Mutations in a minibinder against a DUF211 domain-containing protein

The target is a DUF211 domain-containing protein from Candidatus Woesearchaeota archaeon.

Target sequence: MPKKEKCQKVRLLVLDVLKPHKPNIVEFSQALCKSNGVKNADVMVYHVDEKTESVKVVCEGEDLHFNLIISTIEDYGAVVHSVDRVMIGEKPEALKLHEYEKKEFYR

Starting binder sequence: NPLMEEAIEEAREIARSGEELTMLIIVQLRKKLADKLRKAGYSYSEIYEILVEANKRMKEIAAAQ

The predicted pose of the binder on its target:
Amino acid sequence: MPKKEKCQKVRLLVLDVLKPHKPNIVEFSQALCKSNGVKNADVMVYHVDEKTESVKVVCEGEDLHFNLIISTIEDYGAVVHSVDRVMIGEKPEALKLHEYEKKEFYR
Amino acid sequence: NPLMEEAIEEAREIARSGEELTMLIIVQLRKKLADKLRKAGYSYSEIYEILVEANKRMKEIAAAQ
């Protein structure tokens, strides 16, 4: 069987999440960035309801641990209900990630 | 909630087929459920509570595999 070491590492996850009001967005985002391969976390609230906030979660890193990231989010009482984007492989400096993030964050 | 029970039964059918009920599959089932609940007029707070319960039950099904 051929080896598939190239294109095995998850570099970016964009998740759609419903979270309770606590922990607040700063505490929630800091917790995401502590482990599971997450080097950067960017979290945007786009809707607030009586008991919940809808947030778009962007996790970046060199080897993101998908199952553990989902479990960490759930440990804070939140629910992931969509995986909107996954980026696998090498993440060169010339990728247009910045342009994608601008559109997501200004919506 | 009948929409929640429908999603949970779908998870059971996947498990009965011998397919692994992975985290990604569970998230996909939750997306489908959330979309149906939004179309049925549920608020996000109501959807959140239903999804938390659905997640618990789907994880129990996965653990029993």

All structures and outcomes here are computed predictions, and none has been tested by experiment.

Trial 1 makes the mutation Y48T in the binder's third helix, where Tyr48 lies against the target's Leu18, Pro20, Thr52, Gly77 and Val79 and hydrogen-bonds to the Gly77 backbone. Under Y48T, the interface is predicted to become far weaker, so the starting design stays. The variant has no reliable placement on the target, probably because threonine is too short to replace the ring or reach Gly77.

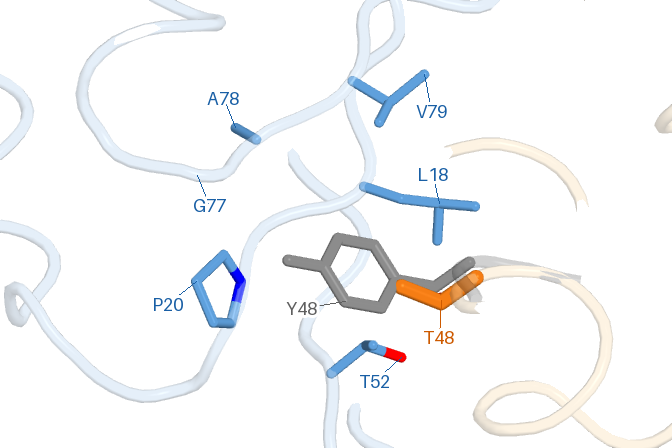
Y48T laid onto the earlier design's pose, with the old side chain gray, the new one orange, and target residues including Leu18, Pro20 and Gly77 blue. Only one of the repeated predictions is pictured each time, with dashes for its possible hydrogen bonds; a bond that most other predictions lack is treated as absent in the text.

Trial 2 combines L24R and Y44H. Binder Leu24, in the second helix, touches target Phe66, while binder Tyr44, in the third, meets target Leu18, His47 and Asp49. Predicted affinity falls sharply relative to the starting design. No convincing complex forms. A charge beside Phe66 and a smaller, more polar ring beside Leu18 could each be responsible.

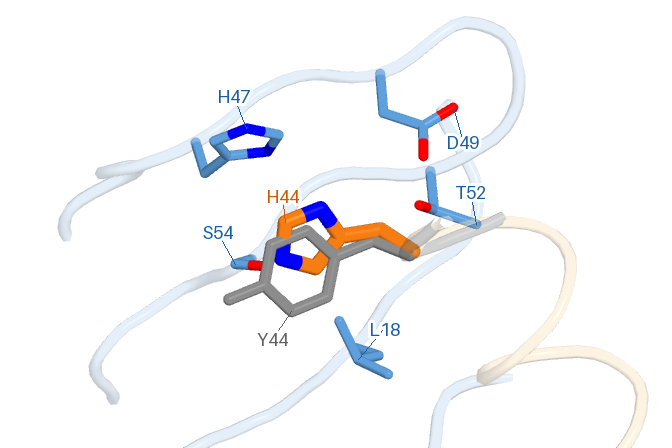
Y44H with target Leu18, His47 and Asp49.

Trial 3 makes M23F, A34K and Y48R. In the binder's second helix, Met23 rests on target Phe66 and Ile70 and Ala34 grazes target His81, while binder Tyr48 covers the patch around target Pro20. The change seems to hurt predicted binding badly and is dropped. The binder's position becomes uncertain. Losing the tyrosine may be enough to explain this, given trial 1.

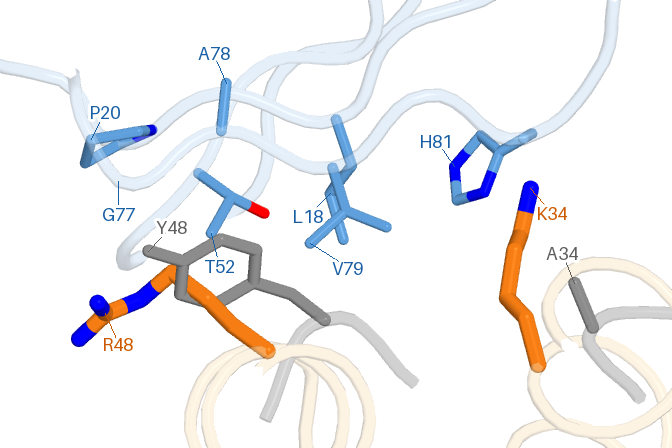
Y48R and A34K with target Leu18, Pro20, Val79 and His81.

Trial 4 brings M23N, L24W and K31I to the second helix. Binder Met23 and Leu24 share target Phe66, Met23 also reaches target Ile70, and binder Lys31 leans on target Ser82. With these in place, the binder is predicted to underperform the starting design. Trp24 contacts target Phe66 and Asn67, but Asn23 has no stable partner and Ile31 only brushes target His81 and Val83. Binder Val27 trades target Ser82 for Ile70, and binder Arg30 lets go of target Val79 and Val80, which suggests that the helix sits less well along that strand.

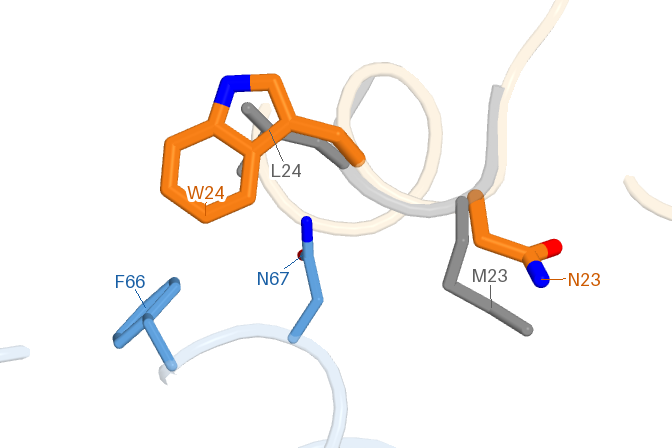
M23N and L24W with target Phe66 and Asn67, the old binder laid onto the new pose.

Trial 5 makes L24F, V27I and S45D. Binder Leu24 touches target Phe66, and binder Val27 lies along target Val80, His81 and Ser82. Ser45, in the binder's third helix, hydrogen-bonds to a target loop at Asp49 and Lys51. Predicted binding improves over the starting design, and this becomes the best design so far.

Phe24 adds target Val83 to its contacts, and Ile27 adds target Ile70 and Val83, so the larger nonpolar side chains plausibly fill the space between the target's helix and strand. Asp45 hydrogen-bonds to the backbone of target Glu50, Lys51 and Thr52 and to the Thr52 side chain, which may offset the like charges of target Asp49 and Glu50 nearby. No single mutation can take the credit.

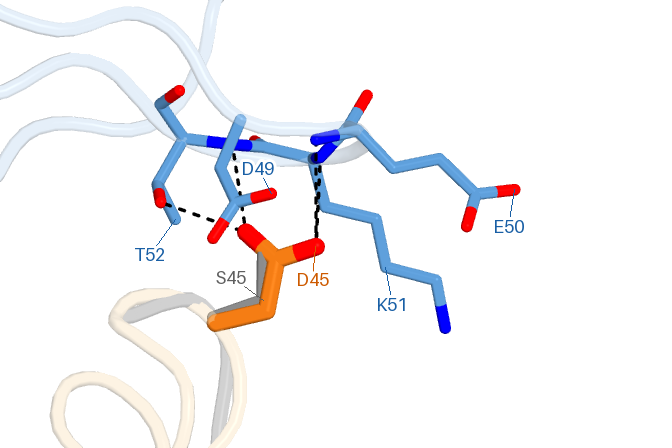
S45D with target Asp49, Glu50, Lys51 and Thr52.

Trial 6 makes Y48G, at the binder tyrosine that contacts target Leu18, Pro20 and Gly77. Y48G greatly weakens predicted binding compared with the best design so far. The variant finds no dependable binding position. Glycine probably leaves the patch uncovered, and its flexibility may also loosen the helix.

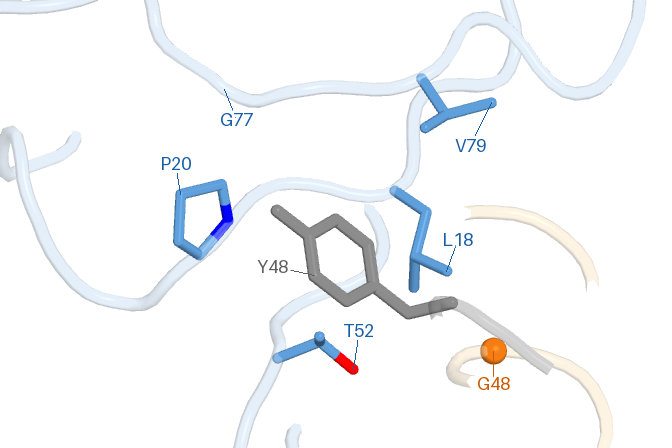
Y48G with target Leu18, Pro20, Thr52, Gly77 and Val79.

Trial 7 makes K31L, where the binder's lysine rests against target Ser82. Under K31L, the interface is expected to become much weaker, and the lysine is kept. Leu31 only skims target His81 and Ser82, and binder Phe24 loses target Phe66. A branched, nonpolar side chain may suit this polar spot less well than a long, flexible one, consistent with the poor contact of Ile31 in trial 4.

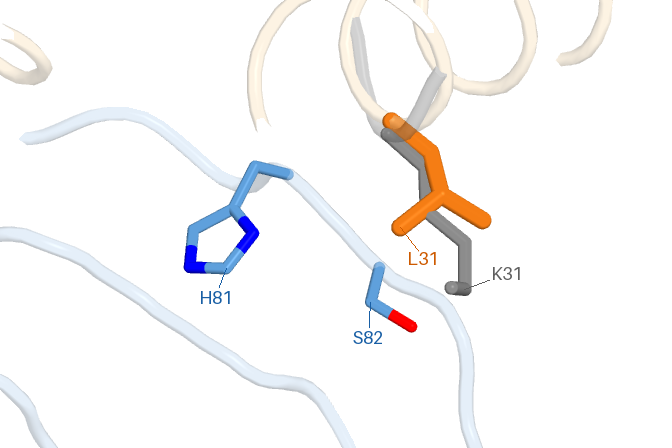
K31L with target His81 and Ser82.

Trial 8 combines I27T, Y44H and L51V. Binder Ile27 spans target Ile70 and the strand from Val80 to Val83, and binder Tyr44 touches target Leu18 and His47. Leu51, in the binder's third helix, sits on target Val79 and His81. Computed affinity drops steeply against the best design so far. No clear docking emerges, perhaps because all three mutations remove nonpolar surface.

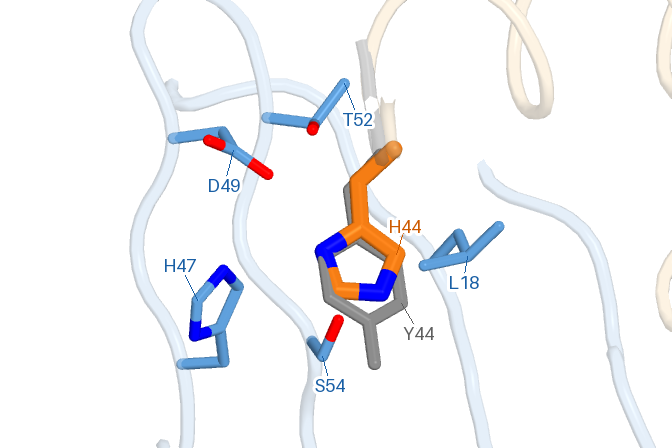
Y44H with target Leu18, His47, Asp49 and Thr52.

Trial 9 makes I27Q alone, at the binder position between target Ile70 and Val83. The change seems to hurt greatly in the prediction and is not kept. The binder cannot be placed with confidence, likely because glutamine puts a polar amide into a largely nonpolar space.

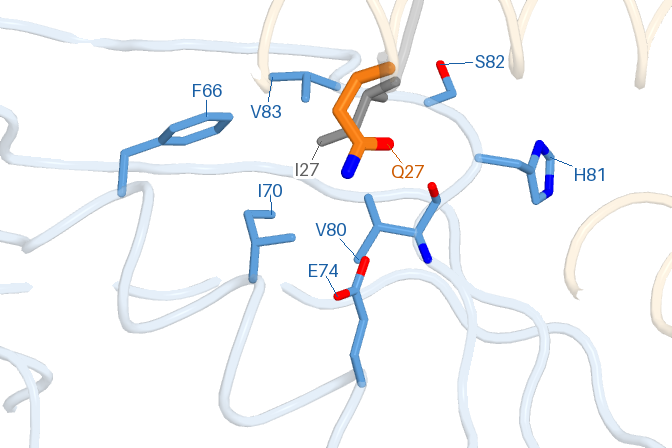
I27Q with target Phe66, Ile70 and Val80 to Val83.

Trial 10 pairs Y44F with D45A. Binder Tyr44 contacts target Leu18 and His47, and binder Asp45 hydrogen-bonds to target Glu50, Lys51 and Thr52. With both in place, the binder is predicted to fall far short of the best design so far. Phe44 touches target His47 and Asp49 but not Leu18. Ala45 keeps a backbone hydrogen bond to target Asp49 and contact with Lys51, but lacks the aspartate's other hydrogen bonds. Either loss could matter.

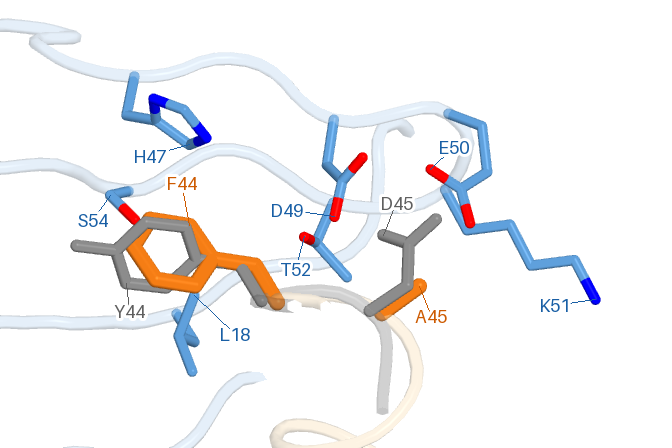
D45A and Y44F with target Leu18, His47 and Asp49 to Thr52.

Trial 11 makes Y48Q, replacing the binder ring that lies on target Leu18 and Pro20. Predicted binding deteriorates severely versus the best design so far. The complex has no well-defined arrangement. Glutamine can form hydrogen bonds, so that ability alone is apparently not enough here.

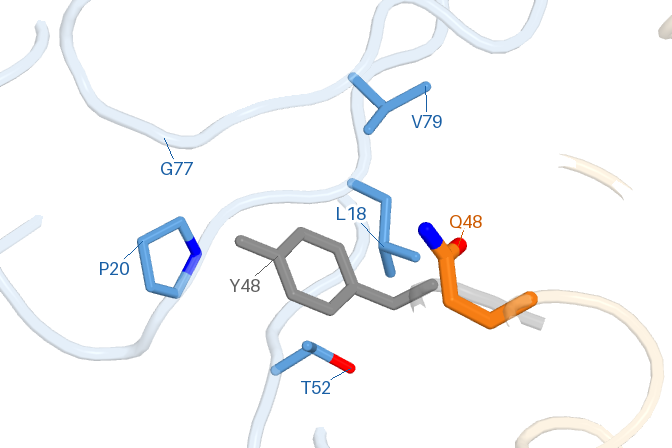
Y48Q with target Leu18, Pro20 and Gly77.

Trial 12 makes Y48V at the same binder tyrosine, which also hydrogen-bonds to target Gly77. Y48V greatly weakens modelled binding, and Tyr48 stays. Again there is no trustworthy placement. A small nonpolar side chain does not seem to suffice either, which points to the tyrosine's size and reach.

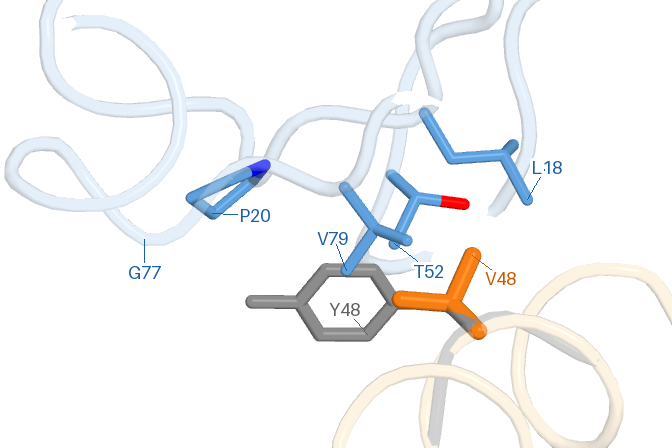
Y48V laid onto the earlier design's pose, with target Leu18, Pro20, Gly77 and Val79.

Trial 13 combines D45N and K59L. Binder Asp45 holds the target loop around Lys51, and Lys59, further along the third helix, forms a salt bridge with target Glu74. Under these mutations, the interface is predicted to become far weaker, and neither is kept. Asn45 still hydrogen-bonds to target Lys51 and Thr52, but not to Asp49 or Glu50, and Leu59 makes no lasting contact. Binder Met23 and Tyr44 also lose target Asn67 and Leu18, respectively. The missing salt bridge and the looser hold on the loop are both plausible causes.

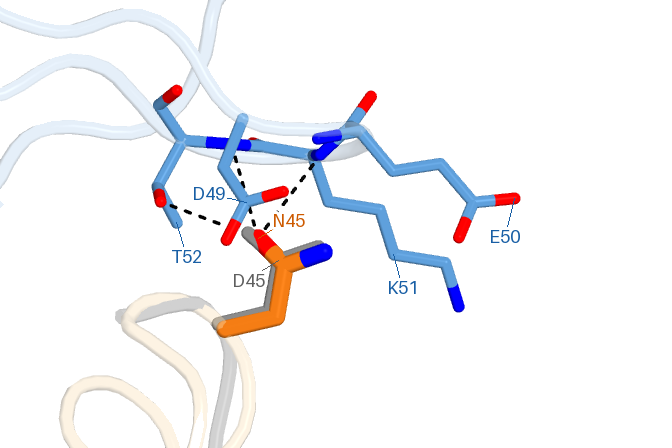
D45N with target Asp49 to Thr52.

Trial 14 makes M23F, K31Q and D45S. Binder Met23 touches target Asn67 and Ile70, binder Lys31 touches target Ser82, and binder Asp45 engages the target loop. Expected affinity decreases greatly relative to the best design so far. The variant has no settled position, so its contacts cannot show which mutation is responsible.

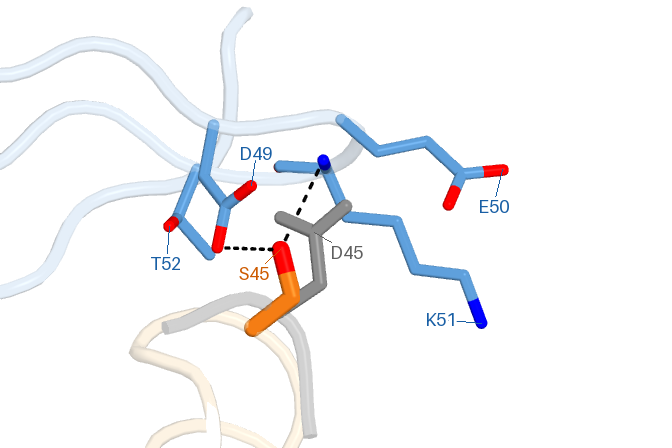
D45S with target Asp49 to Thr52.

Trial 15 makes A34L, where the binder's alanine scarcely reaches target His81. The change seems to help predicted binding, and it is carried into the best design so far. Leu34 now lies against His81, as does binder Arg30. The longer side chain probably fills a gap there, outweighing the loss of binder Met23's contact with target Asn67 and of some contact with target Asp49.

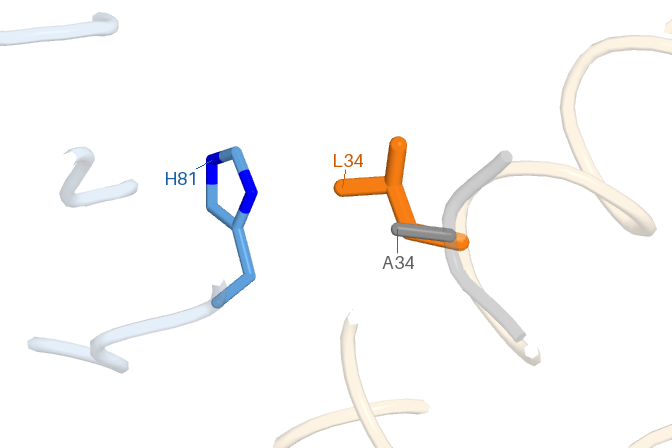
A34L with target His81.

Trial 16 combines F24Y, D45M and L51N. Binder Phe24 sits on target Phe66 and Val83, binder Asp45 hydrogen-bonds to the target loop, and binder Leu51 touches target Val79. With these in place, the binder is predicted to underperform the best design so far by a wide margin. No reliable complex appears. Polar groups now face nonpolar partners at positions 24 and 51, and methionine cannot reproduce the aspartate's hydrogen bonds, so any of the three may contribute.

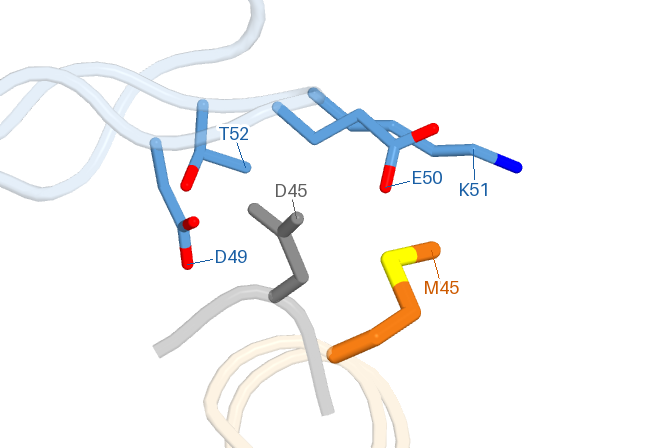
D45M with target Asp49 to Thr52.

Trial 17 pairs R30H with E60A. Arg30, in the binder's second helix, forms a salt bridge with target Glu74, touches target Val79 and His81, and hydrogen-bonds to the target's Val80 backbone. Glu60, in the third helix, has no consistent target contact. Predicted binding improves over the best design so far, and both mutations are kept. His30 contacts only target His81, binder Lys31 gains a backbone-to-backbone hydrogen bond with that residue, and binder Tyr48 loses target Val79. The shorter histidine may let the helix settle closer, but the contacts do not clearly explain the gain, and E60A may share in it.

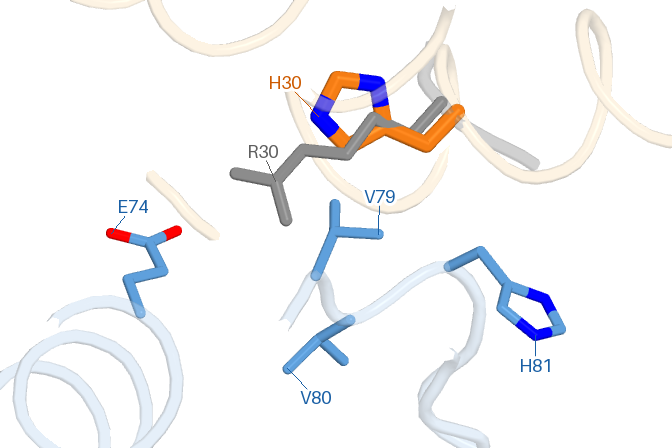
R30H with target Glu74, Val79, Val80 and His81.

The best design overall comes from trial 17 and carries L24F, V27I, R30H, A34L, S45D and E60A. It is predicted to bind far better than the starting design, and its interface is modelled with confidence.

Final binder sequence: NPLMEEAIEEAREIARSGEELTMFIIIQLHKKLLDKLRKAGYSYDEIYEILVEANKRMKAIAAAQ

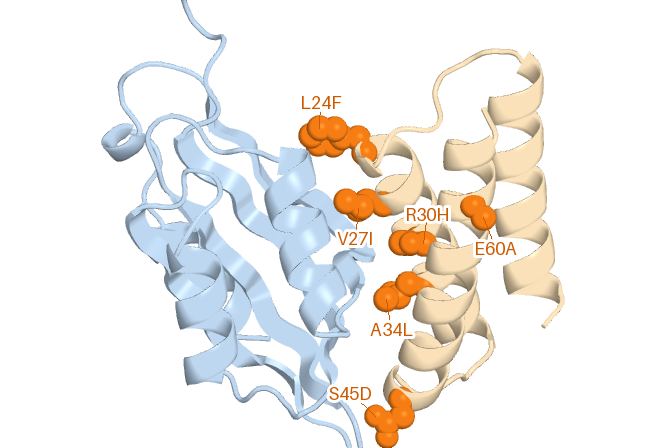
The whole final complex, with the target pale blue, the binder pale orange, and side chains that differ from the start as orange spheres.

The predictions favor a binder that meets this target with two helices. On the binder's second helix, they favor sizeable nonpolar side chains: Met23, Phe24 and Ile27 over the target surface around Phe66, Ile70 and Val83, and Leu34 against target His81. Binder His30, tested only together with Ala60, also meets His81, and lysine is preferred to leucine at position 31.

On the binder's third helix, they favor Tyr48, with its ring on target Leu18 and Pro20 and its hydrogen bond to target Gly77. Every replacement tried there fares far worse. They also favor keeping binder Asp45 to accept hydrogen bonds from the target loop, Tyr44 on target Leu18 and His47, Leu51 on target Val79, and Lys59 paired with target Glu74, though these positions are only changed in combinations. Binder Asn55 also hydrogen-bonds to Glu74 and is untested. The clearest things to avoid are a small or nonaromatic residue at binder position 48, a polar one at 27, and a branched nonpolar one at 31.